# Design review: a nanobody against a DUF1330 domain-containing protein

The target is a DUF1330 domain-containing protein.

Target sequence: MTQTNAIILSFDADKAEEFERLFEKEVLPLWRRFKAEGKFVSASLTPVQDGNQGKRGVRDYILHVEVPSMSEHEAFDTNPDFTRFLPKAQEMQVAEPLVFLGQTLFQV

Starting nanobody, numbered sequentially rather than by an antibody scheme: QWQLVESGGGLVQAGGSLRLSCTASGFTISTYPSAWYRQTAGNEREWVAFIFRLGGTDYAKSVKGRFTISRDNAKNTVYLQMNSLKPEDTAVYYCATFEVEGWSWSPHSYWGQGTPVTVSS

This is the structural model for those sequences.
């Protein structure tokens, strides 16, 4: 049984492109490494384009990571490249993220 | 003051069983996810078992099928039932609870003092 970490992130719309560039530079290489090493089943960051939620001036993102177990989740969260990135991203957030963790019940 | 106290460790022969307890004081343990970790001399702590706030469980590959994590809300206690023990299970066992910090679940937010387990061959 794999584990899913899902996060709804809310950023200042004026800083969304800056956040995306920072993520691409500092997190995406780490995501690729974890995937190549078998530590990630999948990972994605998706800008929300439509839905029944939203606020003017805010850009929301769906961050979704699936890992084999809690061990791989902990390894990512404690990685120095991620812990160095995180405070920079938090300066651009307009709200605390919505963070969800669960065991993947069905997958194809 | 918020505390976690581990107990139930000891010396046991290979193939034996032990039940570890982790009792919380100052807070309600069922409002947080909890985990057991273990540590051998000279090594980092290793995750062993996890129980989600809503009751789902997950285990390290090395203990799956032998160890069971559970929670008794009335006693404010999390347990680790350890069956079919091996010498490789010798370690100090710690319990912890978790909080969300920013984007992450922090598995090290609150720790107990540990309870030693020795499995002799």

All structures and binding outcomes described here are computed predictions, not measurements.

## Step 1: W105S/P107Y

If we introduce W105S/P107Y, we see much looser predicted binding. In the starting CDR3, W105 rests against target V99 and L101, and P107 against target E74. The variant cannot be placed reliably, so its contacts are unknown. Lost hydrophobic surface or the loss of a stiffening proline could be responsible. The starting design remains the parent.

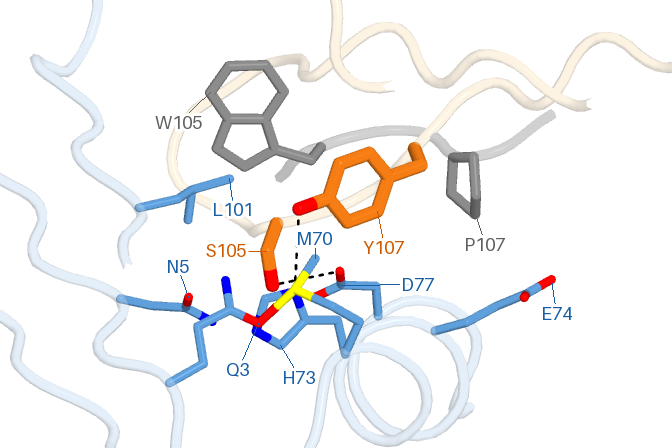
W105S/P107Y, with old side chains in gray, new ones in orange and target residues, including E74 and L101, in blue. The close-ups each come from a single predicted structure, whose polar contacts are dashed; the text goes by what most predictions agree on, which may be fewer bonds.

## Step 2: T57N/S104G/S106Y

Modelled engagement of the target by the T57N/S104G/S106Y variant intensifies. Binder S106 has no lasting contact, whereas Y106 lies against target D77 and hydrogen-bonds to its backbone. Binder G104 gives up most of serine's contact with that aspartate, while W105 gains a backbone hydrogen bond to it. In CDR2, N57 keeps the backbone hydrogen bond to target Q103. A better fit around target D77 may explain the gain, though no mutation is isolated. All three carry forward.

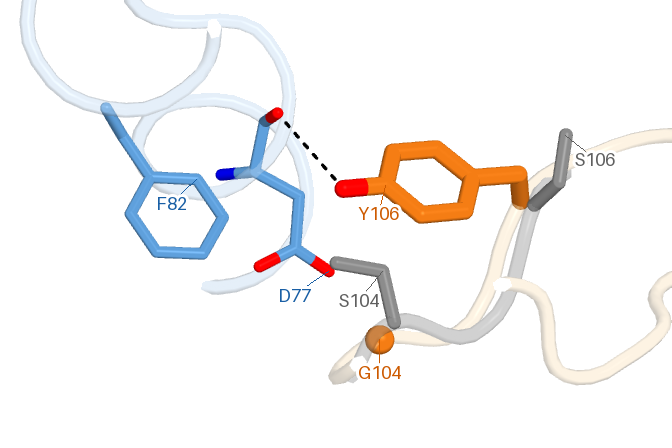
S106Y and S104G beside target D77 and F82.

## Step 3: F52L/D58Q/G104Y

Predicted binding after F52L/D58Q/G104Y is sharply reduced, and the nanobody sits differently. Binder F52 covers target L101, G102 and Q103, and binder D58 grazes target Q3, S69, M70 and Q103; neither replacement holds a contact. Binder position 104 shifts from brushing target D77 to brushing P97 and V99. The added tyrosine apparently cannot make up for the lost CDR2 contacts, and the parent stays.

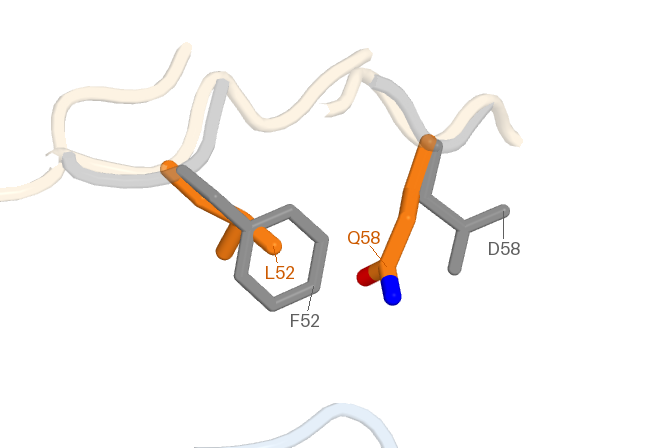
F52L and D58Q, with the parent laid onto the new pose and no target residue near enough to draw.

## Step 4: F98S/W105M

The predicted consequence of F98S/W105M is strengthened binding. Binder W105 contacts target H73, V99 and L101 and makes a backbone hydrogen bond to target D77; methionine instead settles against target D77 and L86. Binder S98 loses phenylalanine's contact with target M70.

The neighbors adjust: binder Y106 reaches target M70, binder V100 reaches target L101, and binder G104 makes a backbone hydrogen bond to target H73. This repacking seems to outweigh binder F52 losing target L101 and G102, and binder Y106 losing its hydrogen bond to target D77. The double mutant becomes the parent.

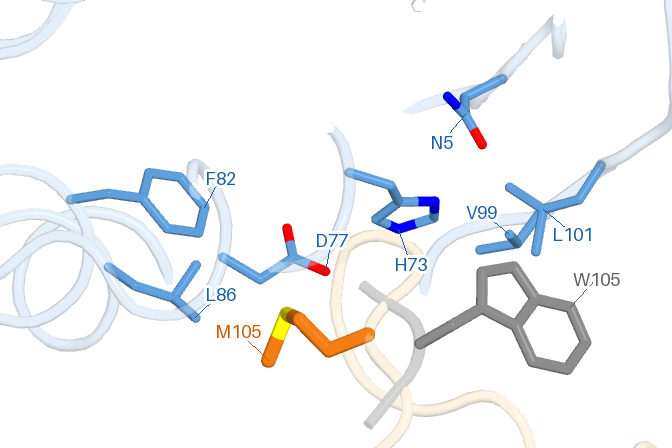
W105M among target H73, D77, L86, V99 and L101.

## Step 5: F52L/V100T

In the predictions, F52L/V100T appears to compromise binding severely. The parent's F52 leans on target Q3 and Q103, and its V100 on target V99 and L101. No dependable pose emerges for the variant. Removing an aromatic ring and placing a hydroxyl beside hydrophobic strand residues could each be costly. Neither mutation is kept.

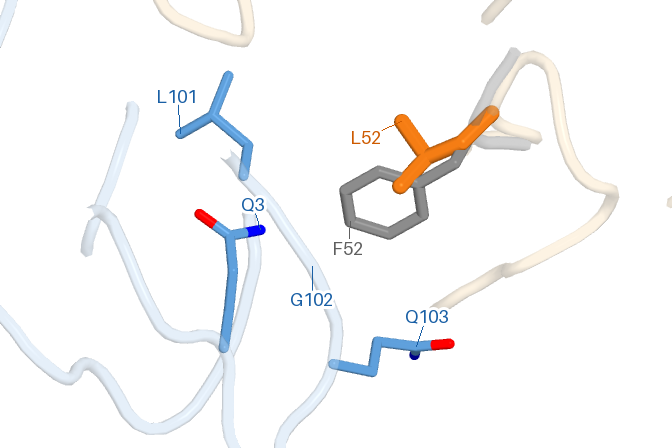
F52L, with the variant laid onto the parent's pose, near target Q3, L101, G102 and Q103.

## Step 6: F52H/W103L

With F52H/W103L, we see far looser modelled binding. Binder W103 fills a pocket lined by target L9, F19, L63, F82, F85, L86, A89 and Q93, and hydrogen-bonds to that glutamine. Leucine is smaller and has no side-chain donor, while histidine puts a more polar ring where binder F52 meets target Q3 and Q103. Either could matter, but the variant's placement is too uncertain to tell. The parent is unchanged.

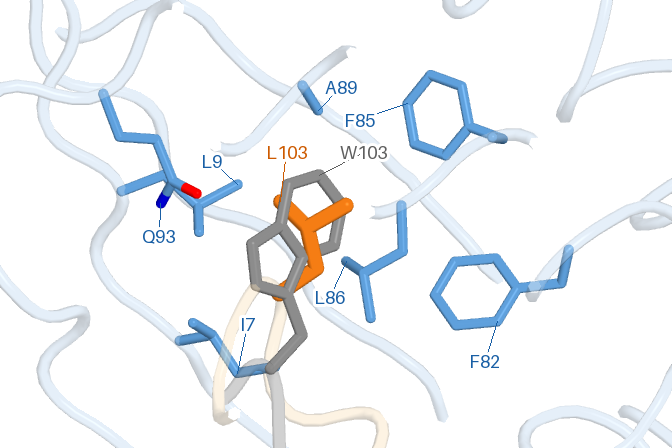
W103L with target L9, F82, F85, L86, A89 and Q93.

## Step 7: D58H/W103I

Predicted engagement by the D58H/W103I variant wanes steeply. In this parent, D58 sits against target S69 and M70 and hydrogen-bonds to the M70 backbone. Histidine may fit that site poorly, and isoleucine probably underfills the pocket that holds binder W103. Without a trustworthy pose, both explanations remain inferences. The pair is dropped.

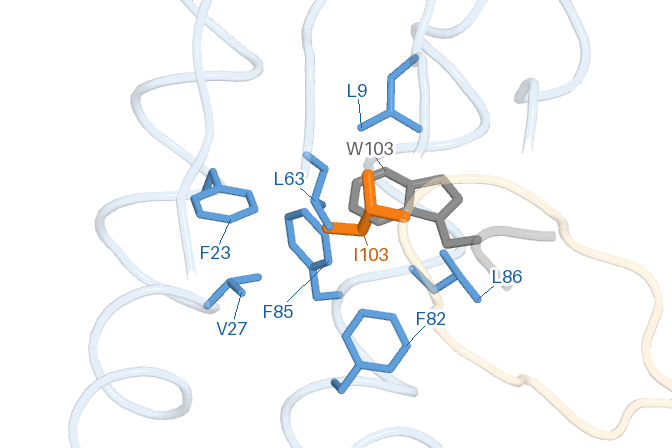
W103I with target L9, F23, L63, F82, F85 and L86.

## Step 8: F52S/D58V

Computed binding after F52S/D58V is greatly reduced. Serine lacks the broad face that binder F52 offers target Q3 and Q103, and valine's side chain cannot accept a hydrogen bond from the target M70 backbone. The variant finds no convincing placement despite an untouched CDR3, suggesting that this loop needs support from CDR2. The parent stands.

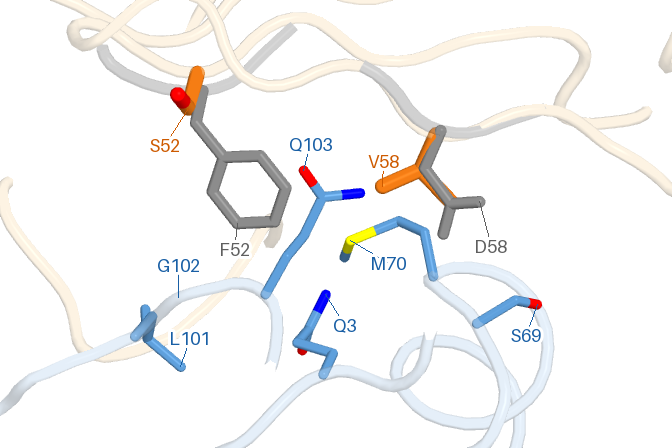
D58V and F52S, with the variant laid onto the parent's pose, near target Q3, S69, M70 and Q103.

## Step 9: N57T/M105W

The expected consequence of N57T/M105W is much weaker binding. Binder T57 retains the backbone hydrogen bond to target Q103. Where binder M105 rests on target D77 and L86, the new tryptophan enters the pocket that W103 fills in the parent, even hydrogen-bonding to target Q93. This suggests an unfavorable rearrangement of CDR3. Both mutations restore starting residues, so a side chain's placement evidently depends on its neighbors. Neither carries forward.

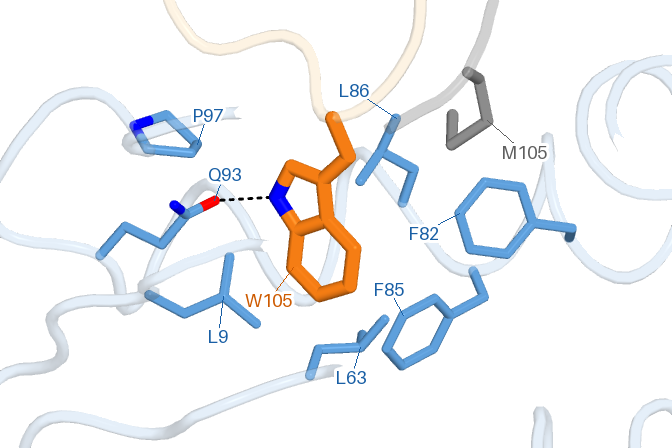
M105W, with the parent laid onto the new pose, among target L9, L63, F82, F85, L86 and Q93.

## Step 10: N57T/V100M

As modelled, N57T/V100M appears to be neutral. Binder M100 covers target V99 and L101 just as valine does, and binder T57 keeps the backbone hydrogen bond to target Q103. Binder Y106 loses contact with target H73 at no evident net cost. Both mutated positions seem to allow some variation when their interactions survive. The parent is retained.

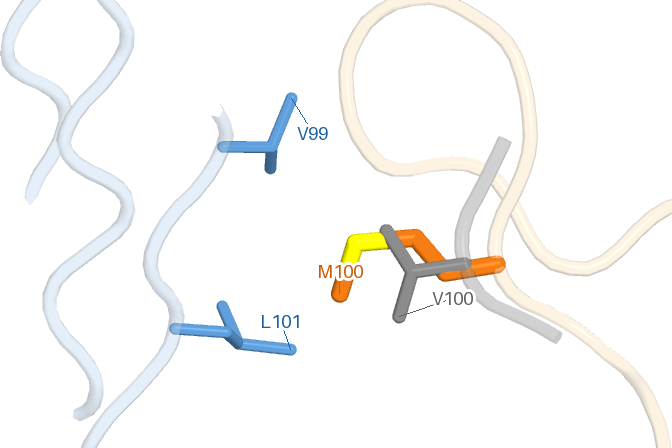
V100M beside target V99 and L101.

## Step 11: D58S/Y106L

If we introduce D58S/Y106L, predicted binding becomes far looser. The parent uses D58 to hold target S69 and M70, and Y106 to cover target M70 and H73. The variant has no reliable pose to compare. Shortening both side chains plausibly undermines the grip around target M70, so the loss cannot be assigned to one. The parent stays.

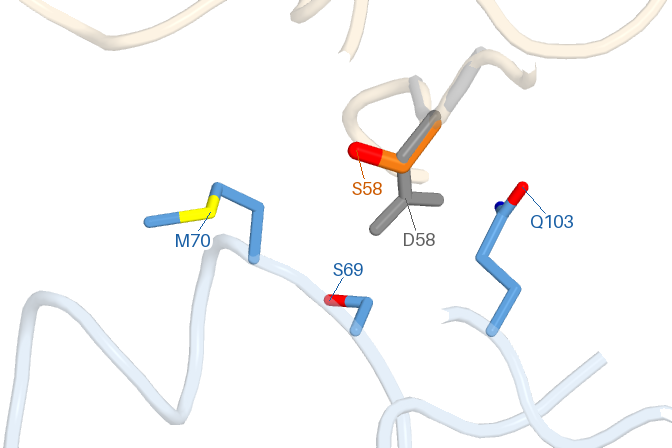
D58S, with the variant laid onto the parent's pose, near target S69, M70 and Q103.

## Step 12: E99D/M105L

Computed engagement by the E99D/M105L variant wanes. Binder position 99 makes no persistent contact with either acid. Binder M105 reaches target D77 and L86, whereas leucine only skims D77. A branched side chain may lack methionine's reach, although an effect of E99D on loop shape is also possible. Both mutations are set aside.

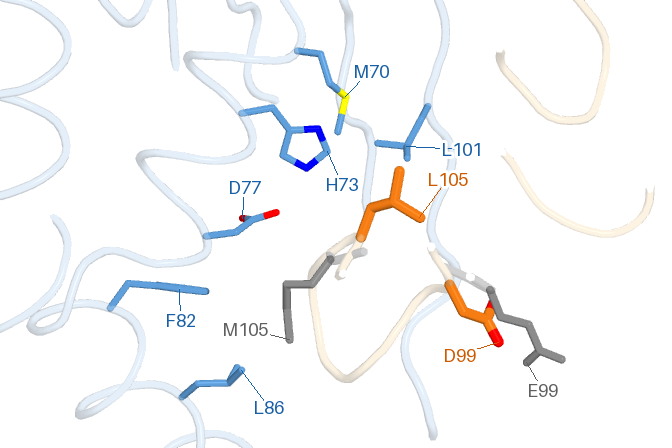
M105L and E99D with target M70, H73, D77 and L86.

## Step 13: F50E/V100I

Binding after F50E/V100I is predicted to be reduced. Binder I100 preserves the contacts with target V99 and L101, but E50 scarcely reaches target M70, which the parent's phenylalanine presses against. Nearby, binder F52 loses target Q3, and binder D58 loses target S69 and its hydrogen bond to the target M70 backbone. The losses cluster in CDR2, hinting that a charge suits this site poorly, though F50E is not tested alone. The parent is unchanged.

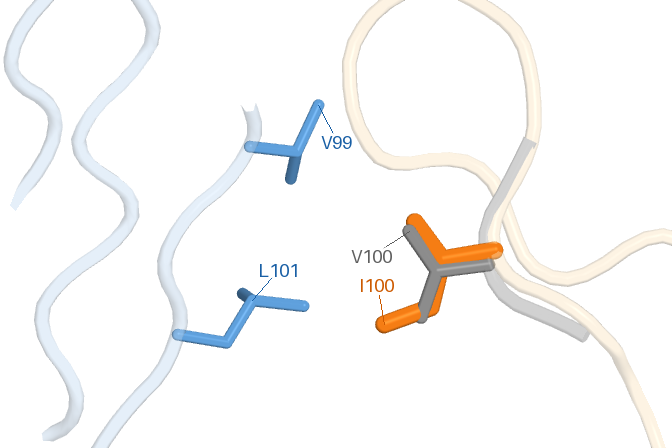
V100I beside target V99 and L101.

## Step 14: H108Y/S109D

The modelled consequence of H108Y/S109D is strengthened binding. Neither CDR3 position holds a contact with the target before or after, so the contacts do not explain the gain. An indirect effect on loop conformation or charge is possible. Both mutations enter the new parent.

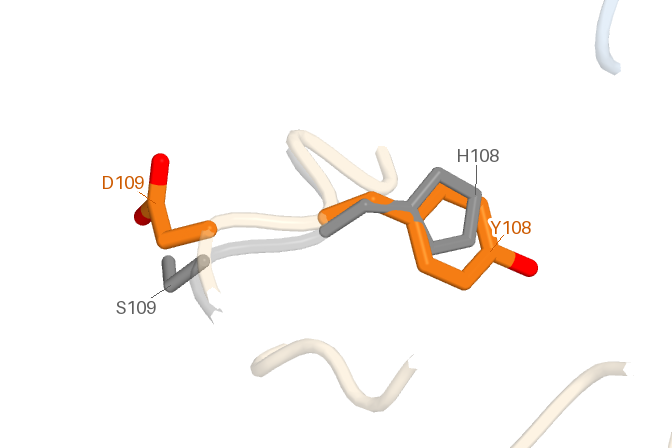
H108Y/S109D, with no target residue near enough to draw.

## Step 15: G104S/Y106T

By prediction, G104S/Y106T appears to compromise binding heavily. Binder S104 trades glycine's backbone hydrogen bond to target H73 for packing and a hydrogen bond with target D77. Binder T106 meets target E74, in place of tyrosine's spread across M70, H73 and L101. Although binder M105 picks up target M70 and L101, binder F52, D58 and V100 each lose contact. The new interactions seem a poor exchange, and the parent stands.

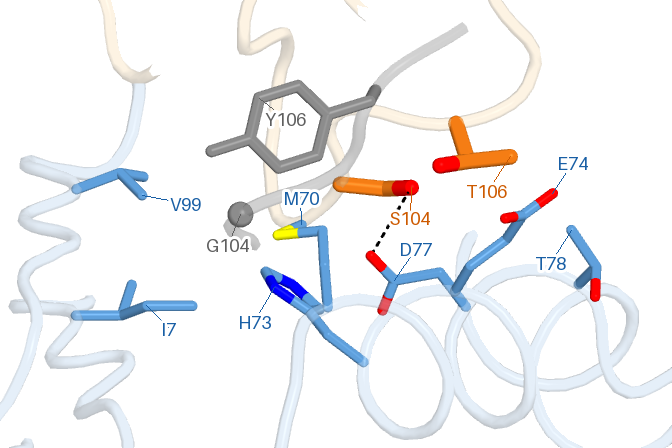
Y106T and G104S with target M70, H73, E74 and D77.

## Step 16: W103G/G104N

Introducing W103G/G104N gives much looser computed binding. Binder G103 leaves the hydrophobic pocket unfilled, only brushing target I7, P97 and V99. Binder N104 lies on target D77 and L86 but lacks the backbone hydrogen bond to target H73. Binder D58, V100 and M105 also shed contacts, while F52 gains target G102. Losing the buried tryptophan is a likely contributor, though its share is unresolved. Neither mutation is kept.

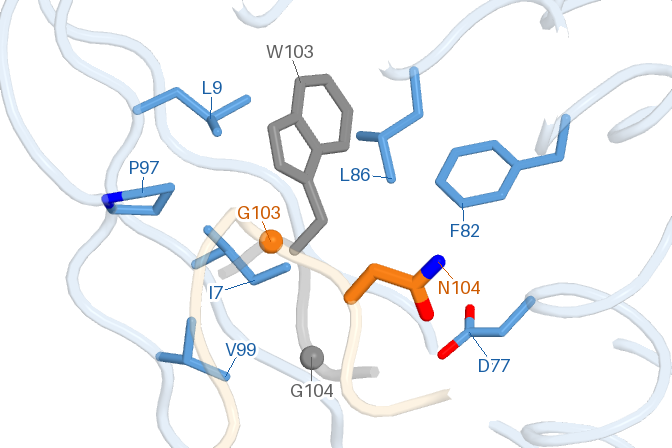
W103G/G104N with target I7, L9, D77, L86, P97 and V99.

## Step 17: N57T/M105P

Predicted engagement by the N57T/M105P variant falls sharply. Binder T57 keeps its backbone hydrogen bond, and P105 retains target D77 but loses L86. Binder G104 loses its bond to target H73, and binder W103 slips from target F82 and Q93 toward I7. A new hydrogen bond between binder D58 and target Q3 does not compensate. Since N57T is tolerated alongside V100M in step 10, proline's backbone constraint is the likelier cause. The parent stays.

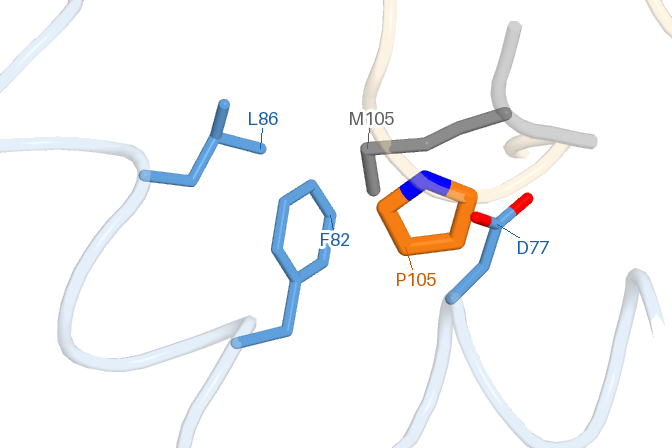
M105P beside target D77, F82 and L86.

## Step 18: G104L/Y106Q

Modelled binding after G104L/Y106Q is greatly reduced. Binder L104 reaches target D77, F82 and L86 but forfeits the backbone hydrogen bond to target H73. Binder Q106 meets target E74 and D77 instead of M70, H73 and L101. Binder M105 takes over target L101 from binder V100, and binder D58 loses its packing against target S69 and M70. As in step 15, local gains seem to unsettle the wider interface. The pair is dropped.

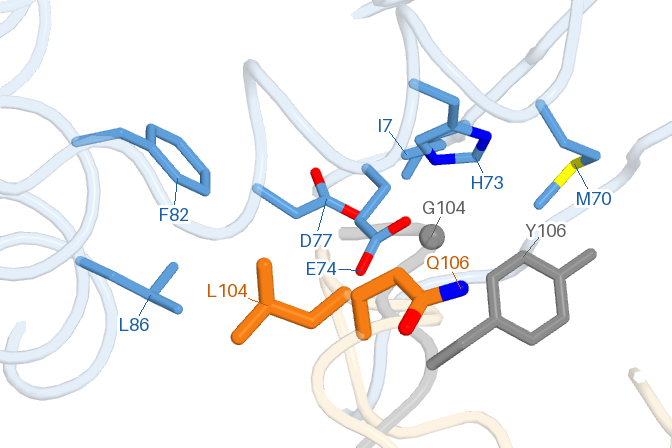
G104L/Y106Q with target M70, H73, E74, D77, F82 and L86.

## Step 19: S98A/G104S/M105N

The predicted consequence of S98A/G104S/M105N is severely weakened binding. Binder position 98 remains without a stable contact. Binder S104 rests on target D77 without the bond to H73, and binder N105 leaves target D77 and L86, merely grazing L101. Contacts gained by binder F52, D58 and Y106 come with F52 losing target Q3 and V100 losing target L101. Replacing glycine and shortening methionine to a polar residue may both disturb the loop. The parent is retained.

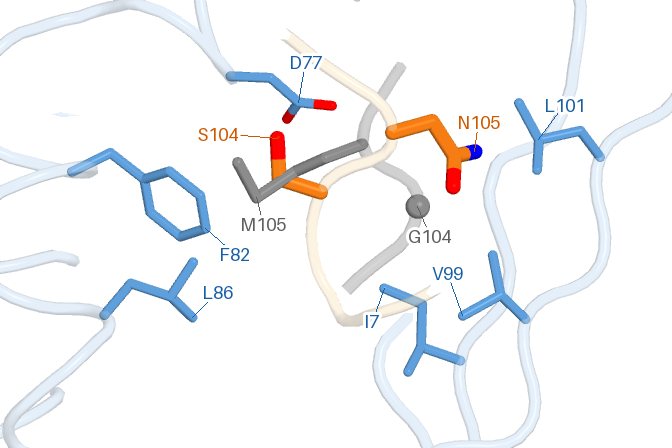
G104S and M105N with target D77, F82, L86, V99 and L101.

## The resulting design

The best design is the parent from step 14, carrying T57N/F98S/S104G/W105M/S106Y/H108Y/S109D. It is predicted to bind far better than the starting nanobody, and its interface is modelled with confidence.

Final sequence: QWQLVESGGGLVQAGGSLRLSCTASGFTISTYPSAWYRQTAGNEREWVAFIFRLGGNDYAKSVKGRFTISRDNAKNTVYLQMNSLKPEDTAVYYCATSEVEGWGMYPYDYWGQGTPVTVSS

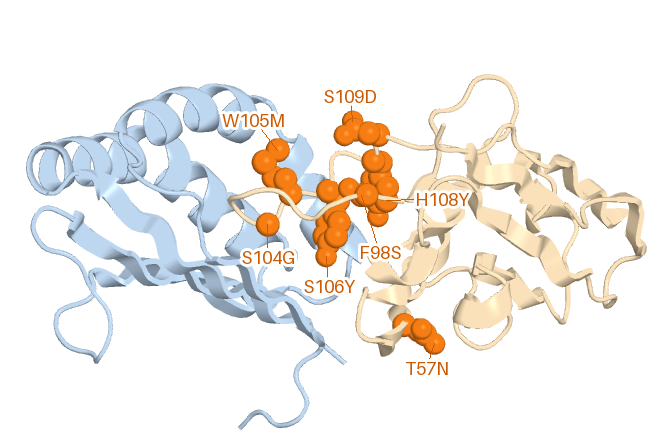
The final complex, with the target in pale blue, the binder in pale orange and side chains that differ from the start as orange spheres.

## What this target wants from a binder

The predictions favor tryptophan at binder position 103, filling the target's hydrophobic pocket and hydrogen-bonding to its Q93. Next to it, they favor glycine at 104 for a backbone hydrogen bond to target H73, flexible methionine at 105 against target D77 and L86, and tyrosine at 106 across target M70, H73 and L101. Binder position 100 suits a hydrophobic side chain, such as valine or methionine, over target V99 and L101.

In CDR2, the favored arrangement has aromatic F50 on target M70, aromatic F52 on target Q3, L101 and Q103, and D58 hydrogen-bonded to the target M70 backbone. Binder position 57 keeps its backbone bond as asparagine or threonine. In the framework, Y37 hydrogen-bonds to target E74 and W47 covers target M70 and S71; alternatives to them are untested. Binder Y108 and D109 are favored as a pair, for reasons the contacts leave open.

The predictions disfavor variants that shrink binder W103, give position 104 a side chain, or replace F50, F52, D58, M105 or Y106. Because every step combines mutations, these preferences are inferred from combinations, and each is best checked alone before it is treated as a rule.